The target was a bacterial aryl-sulfate sulfotransferase, possibly just one domain of it.

Target sequence: MSGGRIVKRSVLLAGHRTSVSIEEPFWDALKDMARARGLSLNSLIAQIDAERQDANLSSAIRVAVLAHYQDRDLAALRAG

Starting antibody Fv (chains H: and L:, each numbered sequentially; target residues carry no prefix): VH: QVQLVQSGAEVKKPGSSVKVSCKASGYTSDFYYDNWVRQAPGQGLEWMGEIDARNGNTYYNEKFKAKATITADKSTSTAYMELSSLRSEDTAVYYCARAYWFGLRAMKYWGQGTTVTVSS VL: DIQMTQSPSSLSASVGDRVTITCRASQDIRNRLNWYQQKPGKAPKLLIYYASILQSGVPSRFSGSGSGTDFTFTISSLQPEDIATYFCQQLNGFPFTFGGGTKVEIK

Co-folded model of the target and the binder:
């Protein structure tokens, strides 16, 4: 329970509805990621879904949030 | 599932150049980096640089910045690395490897390697 | 450049033995470290990423641990097919440096 409340959400992927259960801080980060990349939230989730292979979607989203912050650190180095 | 297939082995003379290709099949996302990794005979692995598939931006290991040029063609799903002014110490196996940014940059997919031999 | 000191450079062990390989980073790299297996004449294969996450399809006898500067890769029960050279790689900063490798052989 520490680390935020898990909320179940419905998203539209490839023409069908899929359920995602994830902690609010991760969902909020995912929204920020979509904004930073100029994508709709649904479009970003679709890209994550396409590469998750055997991982469940909630786990893939948590990993993508981690990857976003790793990539921001590296992007700062590329600019410098 | 992605498969990376590299161009064939090359035997080159000193002072010439070579362009190695890395073609992807089974592509599912456009958020990835193609990396190039060198392995000299009997030696370890050296990261040479990367290209961001979305925008073509590159980042080079400074050791290889004057030697290597990394490019990509999105329409053919192919990455390239050109090595210029070849010398005998450029003899190595060159690998391409693909990492998806939302997979923590893990280089999950590797080409089979391209052996470049530089001799007179 | 972030230096990765991998040890040992080679080892020889029996089937069923526990094998431990270490990597030390010259600075804090958080958990941004991968482990690869390379068999002779083949491309490297990703085994572990983010210090401890097992790649899909990789046998559970492989594991990784550590954070910051000290990292450990373990094969819980060495198998004949595990003869290979193992490499760590940091991804905290450019260039993404590899460790020197550890050649694992069966006695």
């Amino acid at each position: 329970m520490s680390g935020g409340r898990i909320v179940k959400r419905s998203v539209l992927l490839a023409g069908h509805r899929t359920s995602v259960s994830i902690e609010e801080p991760f969902w909020d980060a995912l929204k920020d990621m979509a904004r930073a990349r100029g994508l709709s939230l649904n479009s970003l989730i679709a890209q994550i879904d396409a590469e998750r292979q055997d991982a469940n979607l909630s786990s893939a989203i948590r990993v993508a949030v981690l990857a976003h912050y790793q990539d921001r650190d590296l992007a700062a180095l590329r600019a410098g | 599932q992605v498969q990376l297939v590299q161009s064939g082995a090359e035997v080159k003379k000193p002072g010439s150049s070579v362009k190695v290709s890395c073609k992807a099949s089974g592509y599912t996302s456009d958020f990835y980096y193609d990396n190039w990794v060198r392995q000299a005979p009997g030696q370890g692995l050296e990261w040479m640089g990367e290209i961001d598939a979305r925008n073509g931006n590159t980042y080079y290991n400074e050791k290889f910045k004057a030697k290597a040029t990394i490019t990509a063609d999105k329409s053919t799903s192919t990455a390239y690395m050109e090595l210029s002014s070849l010398r005998s110490e450029d003899t190595a196996v060159y690998y391409c490897a693909r990492a998806y940014w939302f997979g923590l940059r893990a280089m999950k997919y590797w080409g089979q390697g391209t052996t470049v031999t530089v001799s007179s | 450049d972030i230096q990765m000191t991998q040890s040992p450079s080679s080892l020889s062990a029996s089937v069923g033995d526990r094998v431990t390989i270490t990597c030390r980073a010259s600075q804090d790299i958080r958990n941004r470290l991968n482990w690869y297996q390379q068999k002779p004449g083949k491309a490297p294969k990703l085994l572990i990423y983010y210090a401890s996450i097992l790649q899909s399809g990789v046998p559970s006898r492989f594991s990784g641990s550590g954070s910051g500067t000290d990292f450990t890769f373990t094969i819980s029960s060495l198998q004949p097919e595990d003869i290979a050279t193992y490499f760590c790689q940091q991804l905290n900063g450019f260039p993404f440096t590899f460790g020197g490798g550890t050649k694992v052989e069966i006695k």

All structures and binding outcomes here were computed, and none was tested experimentally.

## Variant 1

H:F31L + H:Y59F + H:Y100S was predicted to be neutral, so the starting design remained the baseline. H:L31 in CDR-H1 lay against L39 and Q47, as the phenylalanine had, and H:F59 in CDR-H2 still rested on R78. In CDR-H3, H:S100 hydrogen-bonded to E51 where the tyrosine had leaned on it. Elsewhere, the H:E50 salt bridge to R78 and the H:R105 contact with L74 disappeared.

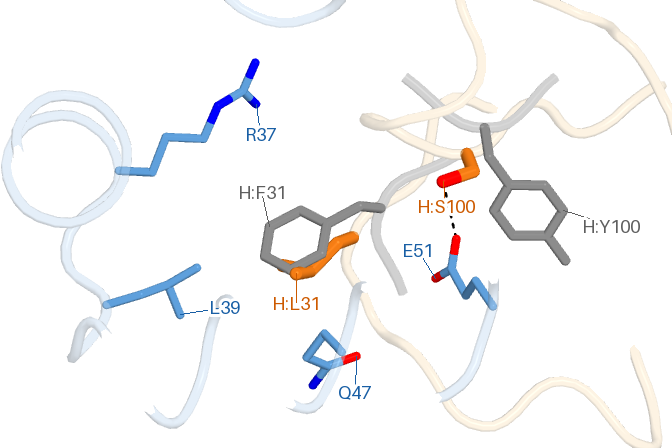
H:F31L and H:Y100S with target R37, L39, Q47 and E51, showing old side chains in gray, new ones in orange and target residues in blue. Each close-up shows one of several predicted models, with close polar atoms joined by dashes; the text follows the consensus of the predictions, so the two can differ.

## Variant 2

H:S29A + H:F102K + L:S56N was expected to be a weaker binder and was dropped. H:F102 in CDR-H3 had nestled against Q47, I48 and A64; the lysine left this largely nonpolar patch and hydrogen-bonded to the E51 backbone. H:A29 in CDR-H1 lacked the hydroxyl that had bonded to Q47, and L:N56 in CDR-L2 only grazed D54, the serine's hydrogen-bond partner. Any of these losses could have contributed.

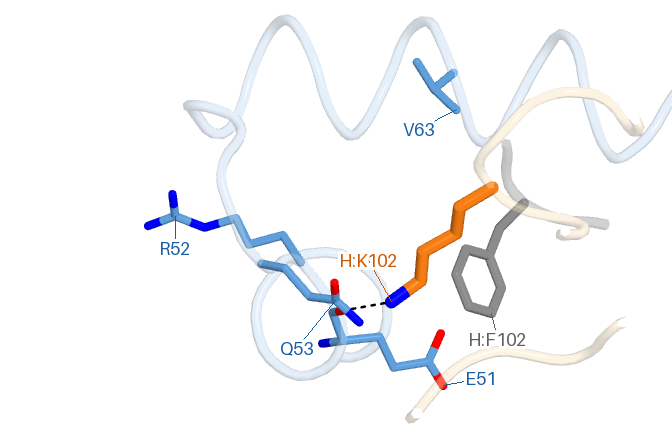
H:F102K with target E51, R52, Q53 and V63, the old binder overlaid on the new pose.

## Variant 3

With H:E50Q + L:R32S + L:F94W, the modelled interface deteriorated severely, and the baseline stood. H:E50 in CDR-H2 had formed a salt bridge with R78, L:R32 in CDR-L1 had paired with D73 and touched Q70, and L:F94 in CDR-L3 had lain against L74 and R78. The variant could not be placed reliably on the target, so its contacts were unknown. Removing the complementary charges was a plausible cause, but so was the bulkier tryptophan.

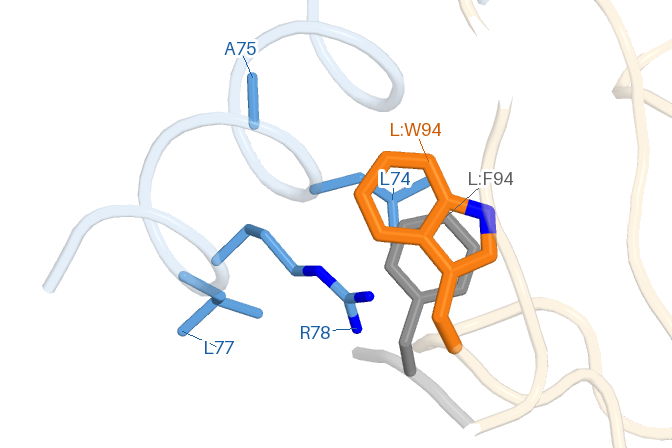
L:F94W with target L74, A75, L77 and R78.

## Variant 4

H:Y100F was predicted to be beneficial and became the baseline. The CDR-H3 tyrosine had rested on E51, whereas the phenylalanine also reached Q47 and I48, perhaps because a ring without a hydroxyl settled more easily beside I48. H:Y32 gained hydrogen bonds to Q47 and E51, while H:F102 lost I48 and H:R105 lost L74. The benefit may have come from this local rearrangement as much as from the ring itself.

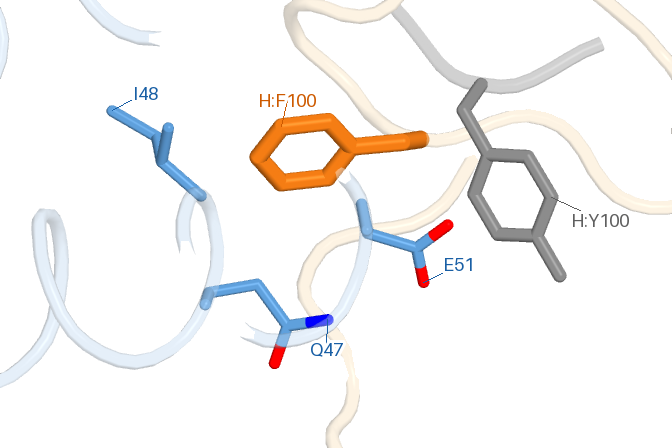
H:Y100F with target Q47, I48 and E51.

## Variant 5

L:L91I was predicted to be harmful and was not kept. The CDR-L3 leucine had only brushed L74, and the isoleucine made similarly marginal contact with Q70 and L74. H:Y32 lost its hydrogen bonds to Q47 and E51, although CDR-H3 gained contacts with I48, Q70 and L74. Any cost was probably indirect, since the contacts at position 91 explained little.

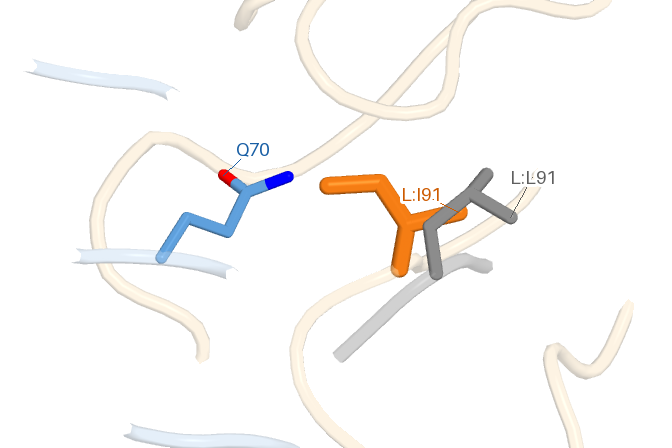
L:L91I with target Q70.

## Variant 6

The modelled interface deteriorated with L:F96L, leaving the baseline unchanged. L:F96 in CDR-L3 had pressed against L74, but the smaller leucine made no lasting target contact. The pose shifted: H:Y32 lost Q47 and E51, H:F31 and H:W101 gained R37 and M33 respectively, and H:R54 came near the like-charged R37. The ring's reach to L74 seemed to help hold the binder in position.

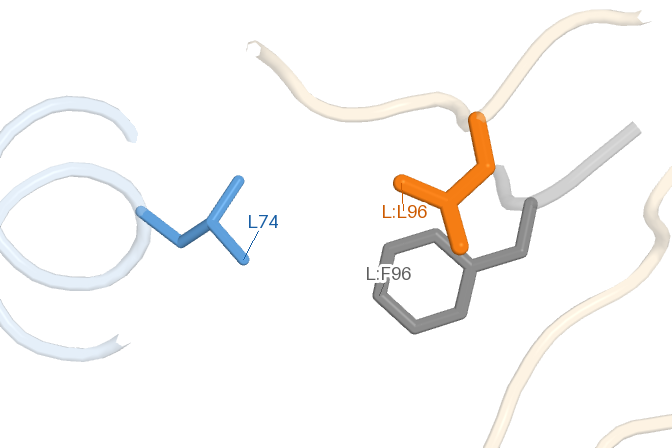
L:F96L with target L74.

## Variant 7

L:F94D was expected to be a stronger binder and was carried forward alongside H:Y100F. The CDR-L3 phenylalanine had lain against L74 and R78. The aspartate gave up L74 but stayed against R78 and formed a salt bridge with it, suggesting that this helical arginine was better served by an opposite charge than by a ring. The gain came despite losing the H:K108 salt bridge to E51 and the H:Y32 hydrogen bond to Q47.

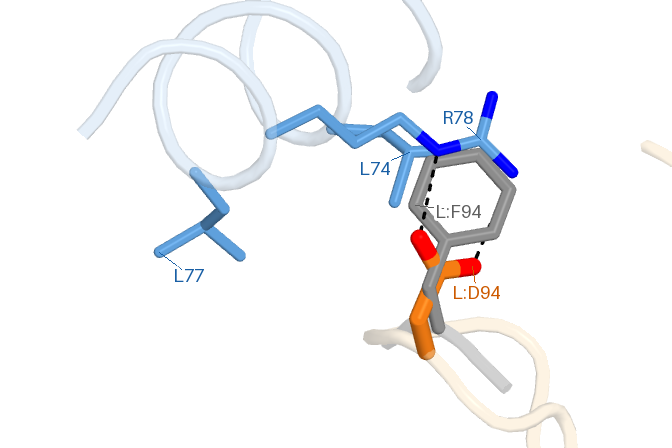
L:F94D with target L74, L77 and R78.

## Variant 8

H:F100S was predicted to be harmless but brought no gain, so the phenylalanine stayed. The serine replaced the ring's contacts with Q47, I48 and E51 by a hydrogen bond to E51. Meanwhile, H:F102 left R37 and took over the surface the ring had vacated. This compensation suggested that either position in CDR-H3 could cover the Q47 and I48 patch.

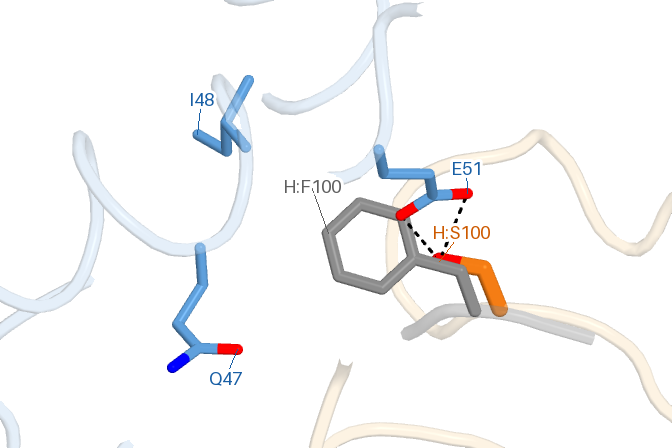
H:F100S with target Q47, I48 and E51.

## Variant 9

L:Y50H left the modelled interface about as good as before and was not adopted. The CDR-L2 tyrosine had leaned on L66, whereas the smaller, more polar histidine only skimmed L66 and Q70. H:K108 regained its salt bridge to E51, while H:Y27 lost contact with that residue. The ring's contact with L66 appeared dispensable, or was offset by these shifts.

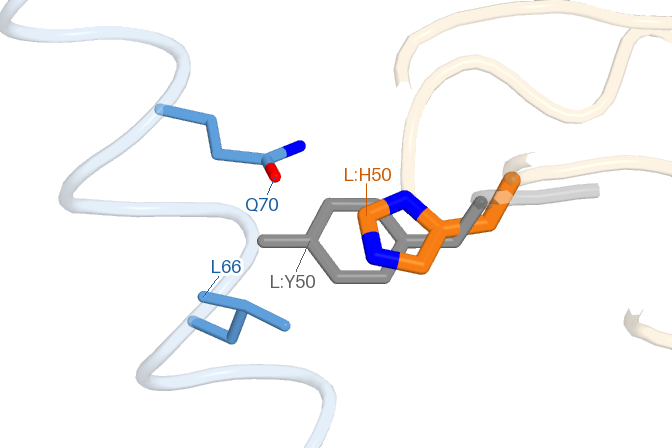
L:Y50H with target L66 and Q70.

## Variant 10

With H:R54E + H:F100S + H:W101H, the modelled interface improved, and all three mutations joined L:F94D in the new baseline. H:R54 in CDR-H2 had scarcely reached L39; the glutamate formed a salt bridge with R37. In CDR-H3, H:H101 hydrogen-bonded to R37, against which the tryptophan had simply rested. H:S100 kept contact with E51, and H:F102 again took over Q47 and I48. Since H:F100S alone had been neutral, the acidic and polar partners for R37 were the likelier source of the gain, though their contributions could not be separated.

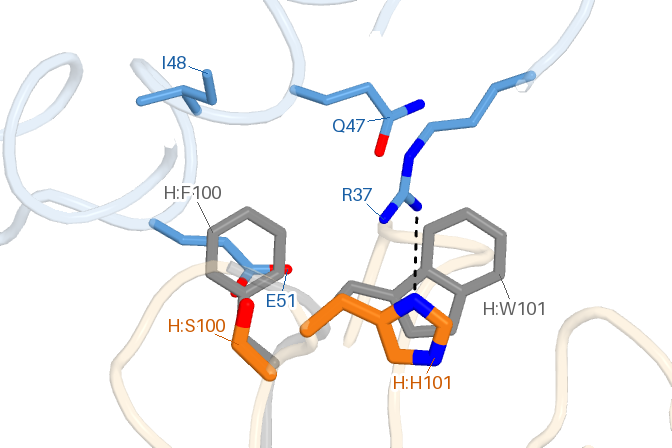
H:W101H and H:F100S with target R37, Q47, I48 and E51.

## Variant 11

L:G93S was predicted to be neutral, and the glycine was retained. This CDR-L3 position had been at the fringe of L74, and the serine added only a glancing contact with L77. A small hydroxyl side chain apparently fitted but had little to offer these leucines.

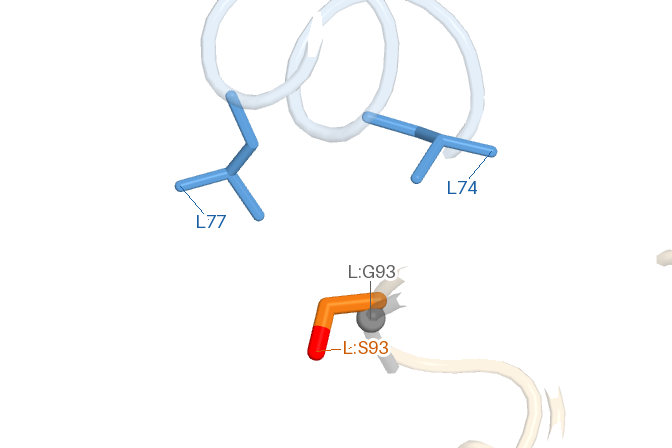
L:G93S with target L74 and L77.

## Variant 12

H:F102Y was expected to bind about as well as the baseline, which was kept. The tyrosine preserved the CDR-H3 ring's contacts with L44, Q47, I48 and A64, extended to M33 and R37, and hydrogen-bonded to Q47. However, R37 lost both its salt bridge with H:E54 and its hydrogen bond with H:H101. The gains and losses may have cancelled out.

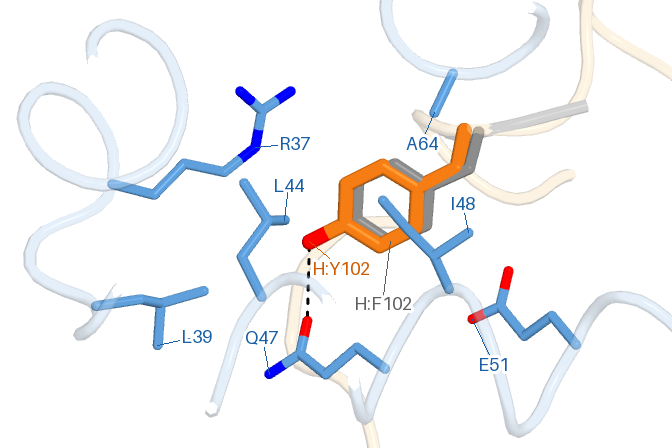
H:F102Y with target R37, L39, L44, Q47, I48, E51 and A64.

## Variant 13

L:L91I, made on the current baseline, was predicted to be harmless and was not carried forward. The leucine had no persistent target contact, the isoleucine just brushed Q70, and L:R32 settled more closely against D73. The contrast with variant 5 suggested that this peripheral CDR-L3 mutation's effect depended on the surrounding interface.

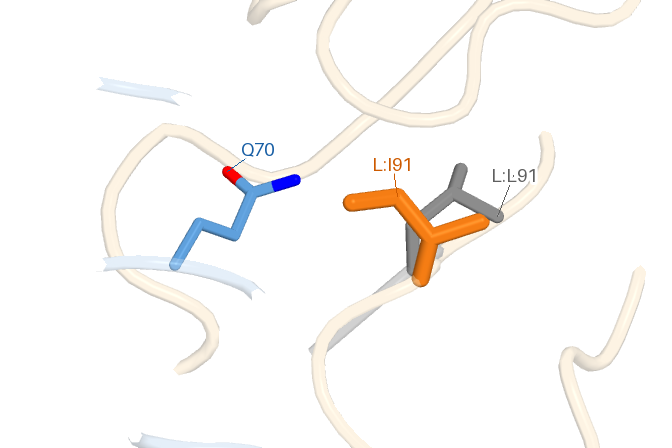
L:L91I with target Q70.

## Variant 14

H:Y59N was predicted to be neutral, so the baseline held. Like the CDR-H2 tyrosine, the asparagine lay against R78, and it added a hydrogen bond; elsewhere, H:F31 lost R37. With H:E50 and L:D94 already pairing with R78, another polar partner may have had little to add.

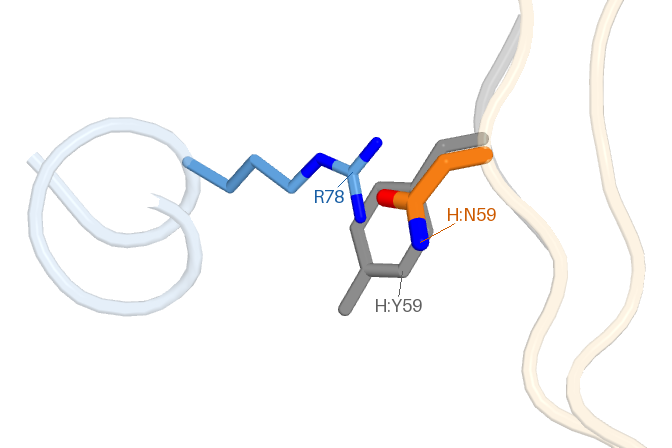
H:Y59N with target R78.

## Variant 15

L:D94F was predicted to be deleterious, and the aspartate stayed. The restored CDR-L3 ring recovered L74 and still touched R78, but the salt bridge was gone. Neither a new hydrogen bond from the H:T58 backbone to R78 nor the easing of the like-charge approach between H:R105 and R78 made up for it. This reversal supported the inference from variant 7 that negative charge mattered here.

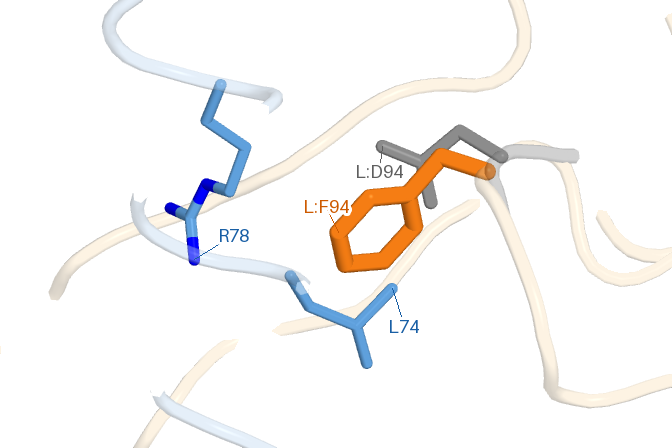
L:D94F with target L74 and R78.

## Final design

Variant 10 was the best overall. It differed from the start by H:R54E + H:Y100S + H:W101H + L:F94D and was expected to be a much stronger binder, with a confidently modelled interface.

Final sequence: VH: QVQLVQSGAEVKKPGSSVKVSCKASGYTSDFYYDNWVRQAPGQGLEWMGEIDAENGNTYYNEKFKAKATITADKSTSTAYMELSSLRSEDTAVYYCARASHFGLRAMKYWGQGTTVTVSS VL: DIQMTQSPSSLSASVGDRVTITCRASQDIRNRLNWYQQKPGKAPKLLIYYASILQSGVPSRFSGSGSGTDFTFTISSLQPEDIATYFCQQLNGDPFTFGGGTKVEIK

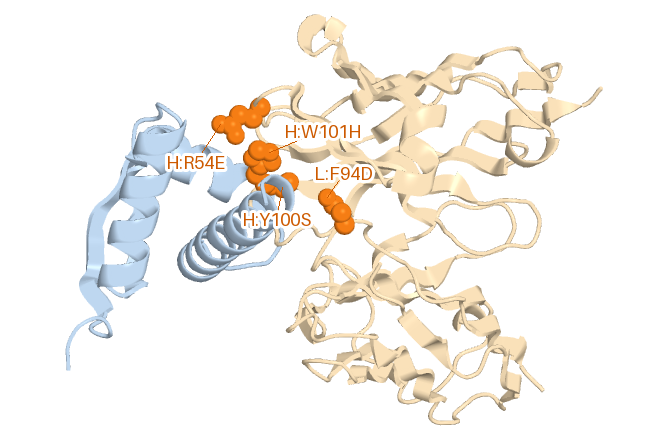
The whole final complex, with the target in pale blue, the binder in pale orange and side chains that differ from the start as orange spheres.

## What the target wants

The predictions favored acidic and polar partners for the target's helical arginines. The clearest case was aspartate at L:94, which joined H:E50 at R78 and beat phenylalanine in both directions. At R37, H:E54 and H:H101 were favored, though only tested together. On the target's acidic side, H:R105 paired with D71, and L:R30 and L:R32 with D73; these were never mutated singly.

Nonpolar surfaces were best covered by hydrophobic side chains: phenylalanine or tyrosine at H:102 against L44, I48 and A64, and phenylalanine at L:96 against L74. H:L104, which was never varied, covered V63, L66 and A67. H:100 accepted serine when H:F102 could cover I48, and H:59, L:50 and L:93 tolerated the polar replacements tried.

The predictions argued against shrinking L:F96 to leucine or returning a ring to L:94, and L:L91I offered nothing. Lysine at H:102, loss of the H:S29 and L:S56 hydroxyls, neutralizing H:E50 and L:R32, and tryptophan at L:94 also warranted caution, although each was seen only in a combination that fared poorly.